Mutating an antibody Fv against a fish chemokine domain

The target was an interleukin-8-like chemokine domain protein from Clupeocephala: MSLGNLGSDSRCRCIQTEGRRIGKLIEKVGIFPPSSHCKDTEIIATLKGSSKEICLDISAPWIKKFIEKMLAK

The starting Fv paired heavy-chain (HC) and light-chain (LC) variable domains: VH: QVQLVQSGAEVKKPGSSVKVSCKASGDILSFADFSWVRQAPGQGLEWMGGIDQKYGFTNYAPKFQDTVTITADKSTNTVYMEMRSLRSEDTAVYYCASDNGNIDEPNSLDPWGQGTLVTVSS VL: QSALTQPASVSGSPGQSITISCTGTSSDVEDMEYVSWYQQHPGKAPKLMIFDDTKRPSGVSNRFSGSKSGNTASLTISGLQVEDEADYYCSSEDDDDDNWVFGGGTKLTVL

The two are predicted to dock like this:
Amino acid sequence: MSLGNLGSDSRCRCIQTEGRRIGKLIEKVGIFPPSSHCKDTEIIATLKGSSKEICLDISAPWIKKFIEKMLAK
Amino acid sequence: QVQLVQSGAEVKKPGSSVKVSCKASGDILSFADFSWVRQAPGQGLEWMGGIDQKYGFTNYAPKFQDTVTITADKSTNTVYMEMRSLRSEDTAVYYCASDNGNIDEPNSLDPWGQGTLVTVSS
Amino acid sequence: QSALTQPASVSGSPGQSITISCTGTSSDVEDMEYVSWYQQHPGKAPKLMIFDDTKRPSGVSNRFSGSKSGNTASLTISGLQVEDEADYYCSSEDDDDDNWVFGGGTKLTVL
């Protein structure tokens, strides 16, 4: 029985991620390291104006430089 | 291959408004972002503002923030730029341009519309 | 008062190579990322020649190449041809809002 064994991935906040370069729409970003609930690092952005949150694809080519810029603020 | 087709040239009086349209053909849903760029006679390119259709986000260069409104109509695949309180120095060719939306590549402006000449004179 | 500075004009002879520079000169463009270059012939819309600093779109001749070093980007055109005579604009995103910023443009004359 594997229902309990899916807990870490099923408890992740991110289900889909945005890979398109949308840095201009992002007001702030949070980095959530692996935890007992989710084995993945999750990058969650808050969009300008709406306070809507979206997940960013950590593997996207633009993400590393973008995160560095956001954290330097 | 997607094309952007803009509305025709306009002659306006100072103080009036103009609304320029930019209709995308082909695979419009592959575009996530549109920009408006103007060019006064003999002058360089000037970015005015843009709209991201997926997230409904608009942004404007500070110079245009109070006089320009950019909107989109998904049902007609058309983006609009309205400029209010026109002055003679607003005489220019107005271009729409789209980013390619490629998730693996940084954005660039391609394709461009053919341009719309707006002449503001009394 | 463009935040990106280009020479007003450059010239060259057919068959030669020329380079057009683009330098970020304001606090809004301290780190030129994703530099693009556009060619514009008189009466025509701009055409994308280089994106992402160095990449060419499909259909653009390999005579056009882009490079970037520090806060200066360069467009190099090798094997100059008469049809290369046009205005050339660089662009970059600004640091804060990902707005597009254009250089003032460079008129290329082919003698």
């Amino acid at each position: 029985m594997s229902l309990g064994n899916l807990g870490s991935d099923s408890r992740c906040r991110c289900i889909q991620t945005e890979g398109r370069r949308i840095g201009k729409l992002i007001e702030k970003v949070g980095i959530f390291p692996p935890s007992s609930h989710c084995k993945d690092t999750e990058i969650i952005a808050t969009l300008k104006g709406s306070s809507k949150e979206i997940c960013l694809d950590i593997s996207a080519p633009w993400i590393k430089k973008f995160i560095e810029k956001m954290l330097a603020k | 291959q997607v094309q952007l087709v803009q509305s025709g040239a306009e002659v306006k009086k100072p103080g009036s408004s103009v609304k320029v349209s930019c209709k995308a053909s082909g695979d419009i849903l592959s575009f996530a972002d549109f920009s408006w760029v103007r060019q006064a006679p003999g002058q360089g390119l000037e970015w005015m503002g843009g709209i991201d259709q997926k997230y409904g986000f608009t942004n404007y260069a500070p110079k245009f923030q109070d006089t320009v409104t950019i909107t989109a109509d998904k049902s007609t695949n058309t983006v609009y730029m309205e400029m209010r309180s026109l002055r003679s120095e607003d005489t220019a060719v107005y271009y729409c341009a789209s980013d390619n939306g490629n998730i693996d590549e940084p954005n660039s402006l391609d394709p461009w519309g053919q341009g719309t000449l707006v002449t503001v004179s009394s | 008062q463009s935040a990106l500075t280009q020479p007003a004009s450059v010239s060259g002879s057919p068959g030669q190579s020329i380079t057009i520079s683009c330098t970020g000169t304001s606090s809004d463009v301290e780190d030129m990322e994703y530099v693009s270059w556009y060619q514009q012939h008189p009466g025509k819309a701009p055409k994308l020649m280089i994106f992402d600093d160095t990449k060419r779109p499909s259909g653009v001749s390999n005579r056009f190449s882009g490079s970037k070093s520090g806060n200066t980007a360069s467009l190099t055109i090798s094997g100059l041809q008469v049809e290369d005579e046009a205005d050339y604009y660089c662009s970059s995103e600004d640091d804060d809002d990902d707005n597009w910023v254009f250089g003032g443009g460079t008129k290329l004359t082919v003698l």

Numbering runs sequentially along each chain, not by an antibody scheme, and residues without an HC or LC label belong to the target. The site was strongly basic: Arg20, Arg21, Lys24 and Lys65 faced antibody carboxylates. Alongside them, HC Tyr55 and HC Phe57 covered a hydrophobic patch around Leu25. Every structure and binding outcome here was predicted by computation, not measured.

1. LC D31Y changed a residue with no stable contact, and LC D97A one that grazed Lys24 and Lys48. The pair appeared inconsequential for predicted binding and was not kept. Neither new side chain engaged the target, suggesting that both positions were peripheral.

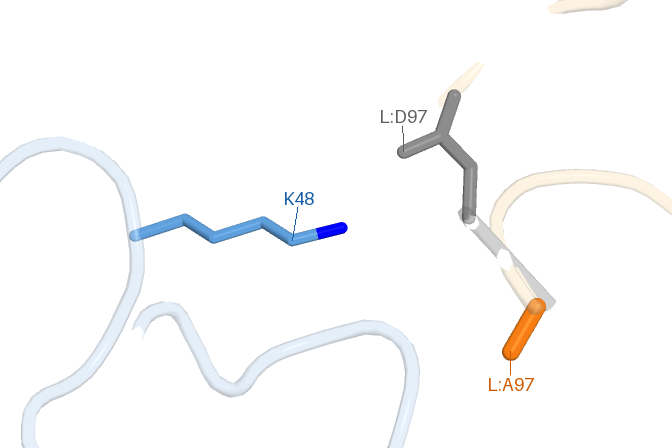
LC D97A near Lys48, with the old side chain gray, the new one orange and the target blue. Each close-up shows one of several predicted models, with close polar atoms joined by dashes; a bond that most other predictions lack is treated as absent in the text.

2. HC F57Y altered the ring lying against Leu25 and Lys48, while HC I103D replaced a side chain resting on Gly19 and Arg20. The variant was expected to bind about as tightly as the start, which remained the best design so far. HC Tyr57 added a hydrogen bond to the Lys24 backbone and HC Asp103 lost contact. The effects may have cancelled, or both been small.

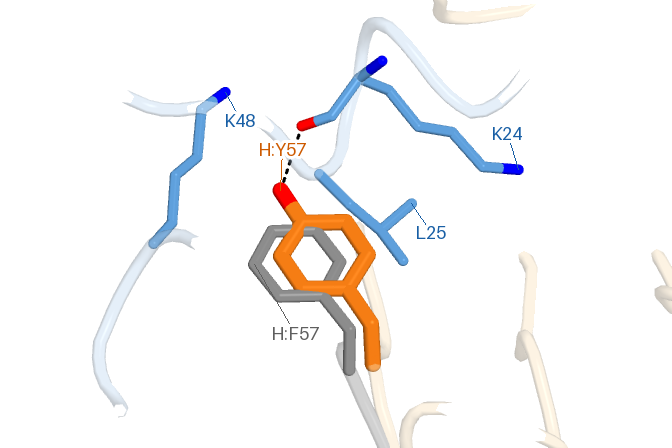
HC F57Y with Lys24, Leu25 and Lys48.

3. HC G101S changed a non-contacting CDR-H3 glycine, and LC Y34R the tyrosine against Arg21. The variant was predicted to lower affinity sharply, and no reliable pose emerged. Repulsion between arginines is a plausible cause, though losing the glycine could also have distorted its loop.

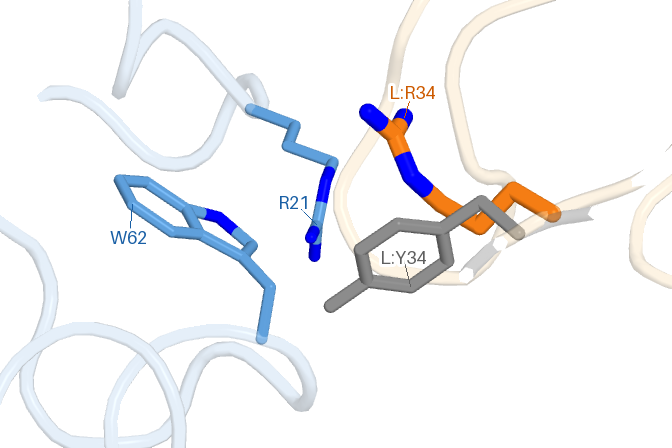
LC Y34R with Arg21 and Trp62.

4. HC K54R, HC Y55L and HC P106K came together. The lysine had paired with Glu18 and the proline had touched Arg21; the tyrosine had hydrogen-bonded to Glu18 while covering Ile22, Leu25, Leu47 and Ile54. The set appeared highly detrimental to modelled binding. The Fv could not be placed confidently, perhaps because it had lost the ring or gained positive charge near Arg21.

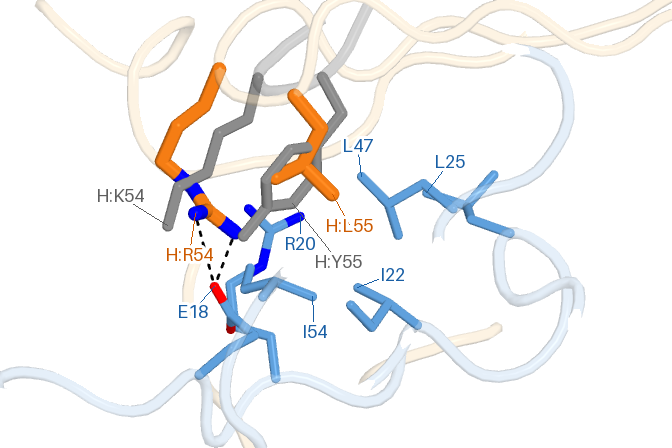
HC Y55L and HC K54R with Glu18, Leu25, Leu47 and Ile54.

5. HC F57Y, over Leu25 and Lys48, returned with LC M32F, at a position without steady contacts. Expected binding matched the start, and neither was retained. HC Tyr57 kept the same partners, while elsewhere LC Asp95 paired with Lys69 and HC Tyr55 left Ile22. As in trial 2, the added hydroxyl seemed tolerated.

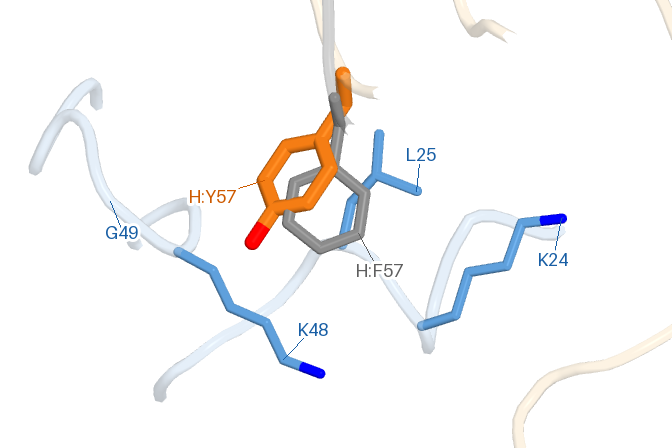
HC F57Y with Lys24, Leu25, Lys48 and Gly49.

6. LC E93S removed a carboxylate paired with Arg21, and LC D98E lengthened one resting on Lys24. The variant was computed to preserve affinity and was set aside. LC Ser93 only brushed Arg21, and LC Glu98 and HC Ile103 held no contact. A new salt bridge from HC Asp33 to Arg20 may have compensated.

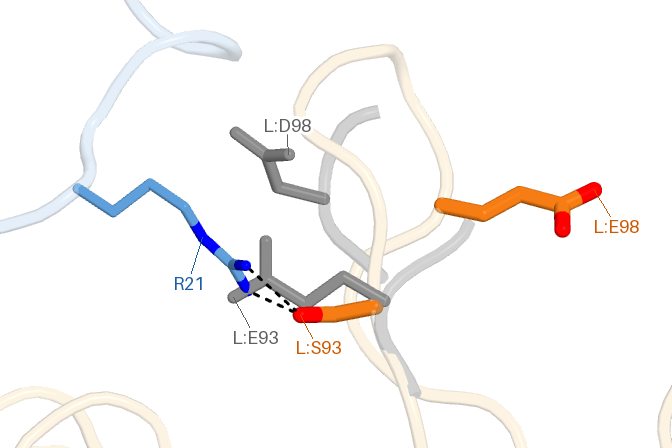
LC D98E and LC E93S near Arg21, with the old binder overlaid on the new pose.

7. HC D52L replaced an aspartate that paired with Arg20 and touched Leu25; LC D97Q changed one skimming Lys24 and Lys48. Together they appeared detrimental to predicted binding. HC Leu52 retained only Leu25, and LC Gln97 made glancing contacts. The lost salt bridge was the likelier cause, even though HC Asp99 picked up Arg20.

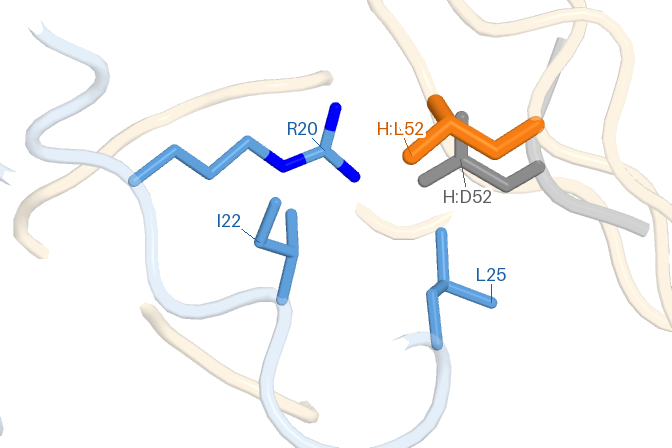
HC D52L with Arg20, Ile22 and Leu25.

8. LC E33N neutralized the partner of Lys65, and LC D97P replaced the aspartate near Lys24 and Lys48. The variant was expected to bind more weakly than the start. LC Asn33 merely grazed Lys69, LC Pro97 held no contact, and HC Tyr55 slipped off Ile22 and Leu25. New salt bridges elsewhere apparently could not offset the lost charge or a proline-constrained loop.

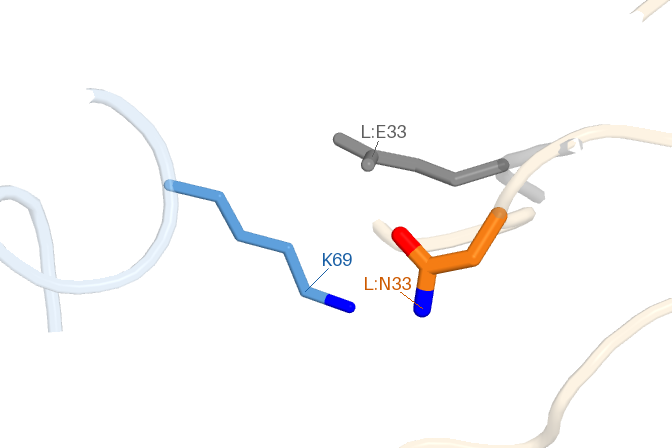
LC E33N near Lys69, with the old binder overlaid on the new pose.

9. HC I103D and HC D104P changed CDR-H3 neighbors, the first lying on Gly19 and Arg20, the second just reaching Pro61. Predicted affinity was about unchanged, so the start stood. HC Asp103 disengaged and HC Pro104 skimmed the surface, suggesting that the isoleucine's packing was dispensable.

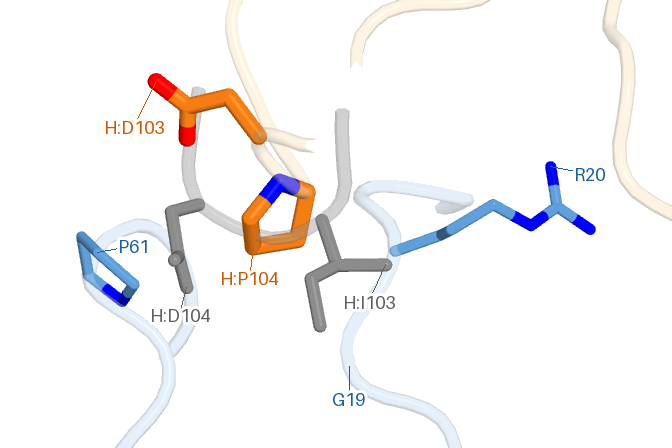
HC I103D and HC D104P with Gly19, Arg20 and Pro61.

10. HC D33E lengthened the partner of Lys24, while HC Y55Q and HC F57I replaced both rings on the Leu25 patch. The combination appeared severely detrimental to computed binding. There was no trustworthy pose, but stripping aromatic cover from a hydrophobic surface is a reasonable suspect.

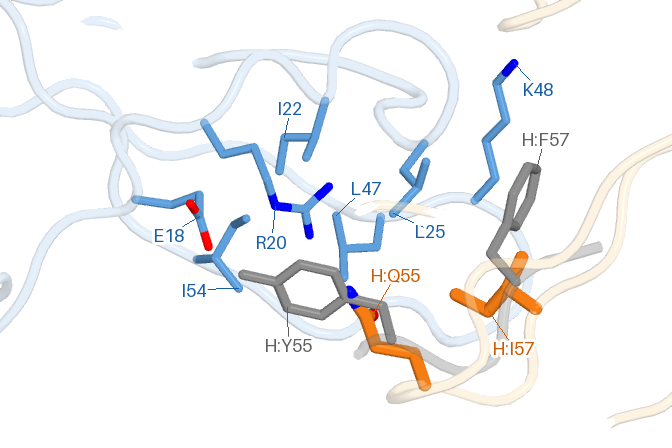
HC Y55Q and HC F57I overlaid on the earlier pose, with Glu18, Leu25, Leu47, Lys48 and Ile54.

11. HC Y55H and LC Y34W exchanged the tyrosines on the Leu25 patch and Arg21, respectively, for other rings. Far weaker binding was expected, and the complex had no dependable pose. Aromaticity alone was apparently insufficient at one or both positions.

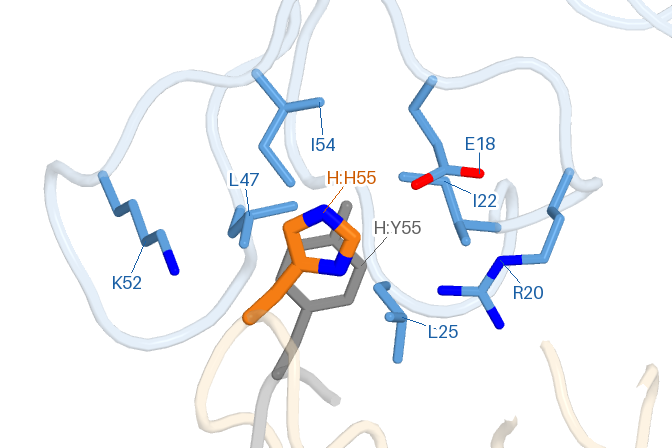
HC Y55H with Glu18, Ile22, Leu25, Leu47 and Ile54.

12. HC E105T changed a residue without stable contacts, and LC D98E again extended the aspartate on Lys24. The variant was predicted to enhance affinity and became the best design so far. LC Glu98 lay against Gly23 and Lys24 and hydrogen-bonded to the latter's backbone; HC Thr105 stayed clear and HC Ile103 let go. Longer reach may have helped, but the same glutamate made no contact in trial 6, so it cannot take sole credit.

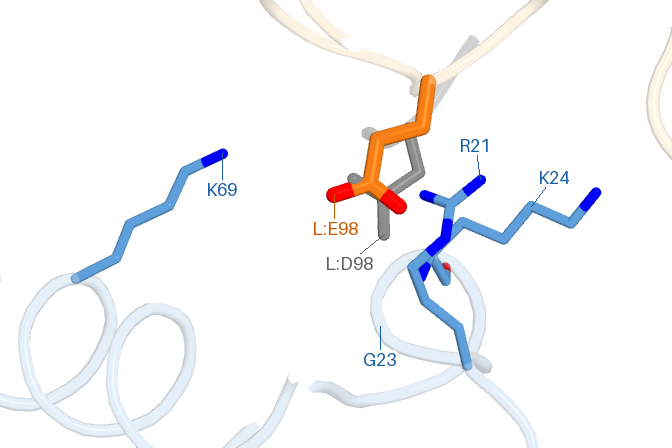
LC D98E with Arg21, Gly23, Lys24 and Lys69.

13. HC Q53P and HC G56D altered two CDR-H2 positions, neither in steady contact. They appeared beneficial to modelled binding and were carried forward. The contacts did not explain this, since neither new residue engaged the target. Conceivably the loop bearing HC Tyr55 became less flexible.

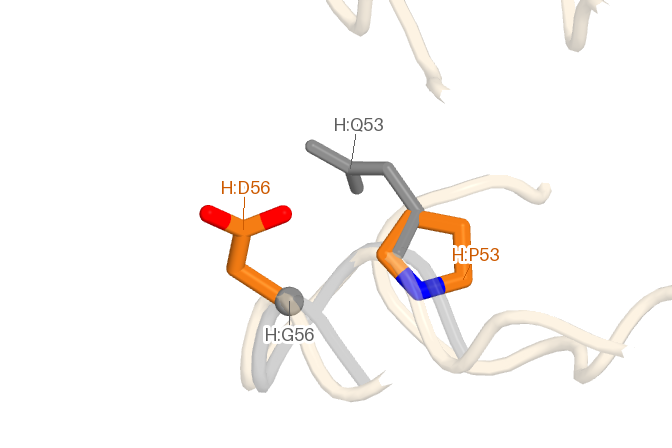
HC Q53P and HC G56D, with no target residue near enough to draw.

14. HC S30N and LC D96F changed non-contacting residues, and LC E93D shortened a partner of Arg21. The variant was expected to bind more tightly than the trial 13 design, and all three were kept. LC Phe96 settled against Phe66, Lys69, Met70 and Lys73, with a backbone hydrogen bond to Lys48. LC Asp93 bridged Arg21 and Lys24, and HC Asp99 and LC Asp95 also paired with Arg21, although HC Asp33 released Lys24. HC Asn30 remained free. Both burial of the helix face and the richer charge network probably contributed.

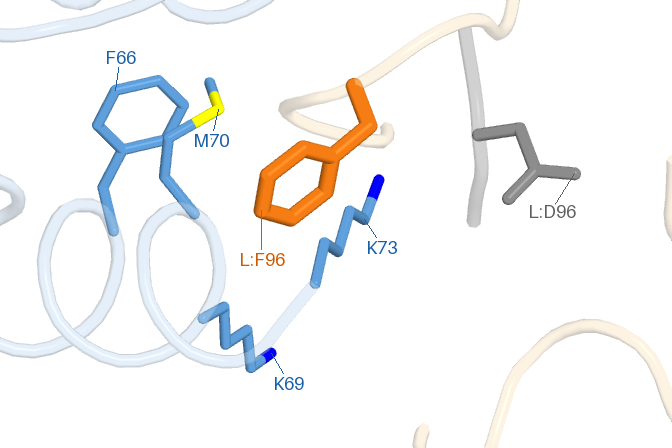
LC D96F with Phe66, Lys69, Met70 and Lys73, the old binder overlaid on the new pose.

15. HC F57L replaced the ring on Leu25 and Lys48, LC Y34L the ring on Arg21, and LC D93Y the carboxylate bridging Arg21 and Lys24. Computed affinity fell far below that of the trial 14 design. All three new residues still touched the target, but the salt bridges at LC position 93 vanished, and Arg21 lost its bonds to HC Asp99 and HC Asn107. Since serine had been tolerated at LC position 93, tyrosine's bulk or the missing rings may have mattered more than charge alone.

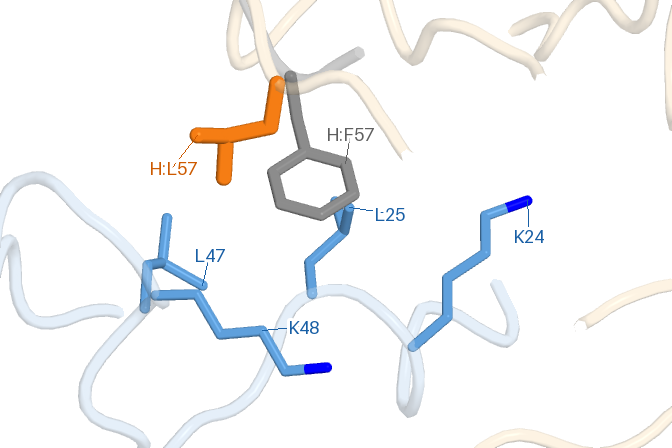
HC F57L with Lys24, Leu25, Leu47 and Lys48.

16. HC N107D charged a residue hydrogen-bonded to Arg21, and LC F96D removed the ring from Phe66, Lys69, Met70 and Lys73. The pair appeared strongly detrimental to predicted binding. HC Asp107 formed a salt bridge with Arg21 as HC Asp99 lost its own, and LC Asp96 disengaged. This suggested that extra negative charge could not replace the phenylalanine's packing.

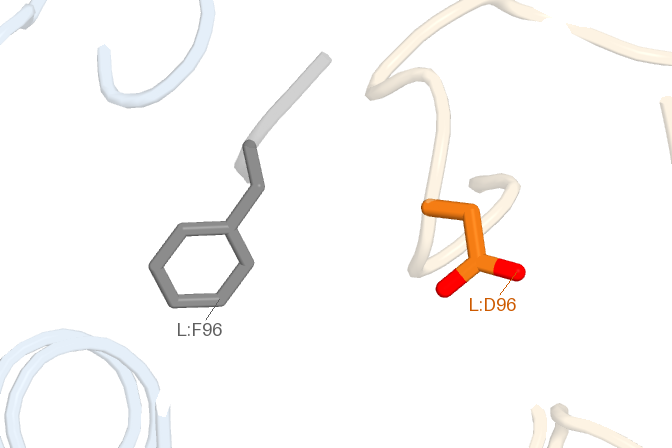
LC F96D, with the old binder overlaid on the new pose and no target residue near enough to draw.

17. HC F31I and HC D33L changed residues that grazed Arg20, while HC D52I replaced the aspartate paired with it beside Leu25. The variant was expected to bind far more weakly than the best design so far. HC Ile31 made a backbone hydrogen bond to Arg20, HC Leu33 touched only lightly, and HC Ile52 kept just Leu25; HC Tyr55 left Leu47. HC Asp99 switched from Arg21 to Arg20, which, as in trial 7, seemed a poor substitute for HC Asp52.

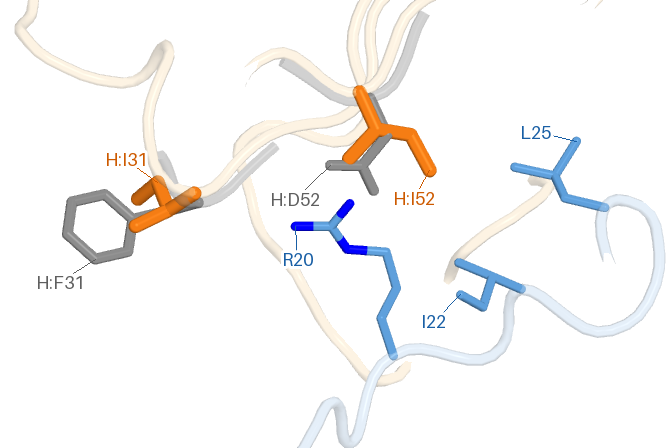
HC D52I and HC F31I with Arg20, Ile22 and Leu25, the old binder overlaid on the new pose.

The best design overall came from trial 14 and was predicted to bind far better than the start, with a confidently modelled interface. It carried HC S30N, Q53P, G56D and E105T, and LC E93D, D96F and D98E: VH: QVQLVQSGAEVKKPGSSVKVSCKASGDILNFADFSWVRQAPGQGLEWMGGIDPKYDFTNYAPKFQDTVTITADKSTNTVYMEMRSLRSEDTAVYYCASDNGNIDTPNSLDPWGQGTLVTVSS VL: QSALTQPASVSGSPGQSITISCTGTSSDVEDMEYVSWYQQHPGKAPKLMIFDDTKRPSGVSNRFSGSKSGNTASLTISGLQVEDEADYYCSSDDDFDENWVFGGGTKLTVL

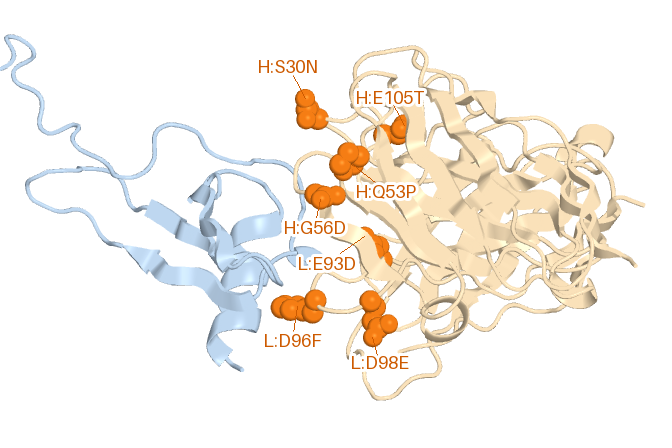
The final complex, with the target pale blue, the binder pale orange and side chains that differ from the start as orange spheres.

The predictions favored carboxylates aimed at the target's basic residues, flanked by aromatic rings. HC Asp52 held Arg20, while HC Asp99, LC Asp93 and LC Asp95 surrounded Arg21, supported by HC Asn107 and LC Tyr34. LC Asp93 also reached Lys24, LC Glu33 met Lys69, and HC Lys54 complemented the acidic Glu18. The Leu25 patch suited tyrosine at HC position 55 and phenylalanine or tyrosine at HC position 57, and the helix face at Phe66 and Met70 suited LC Phe96.

The predictions disfavored aliphatic residues at HC position 52, replacement of HC Tyr55 or LC Tyr34, and trading LC Phe96 for an acid, whereas the contacts of HC Ile103 seemed expendable. Because every trial combined mutations, each of these single-position preferences remains an inference.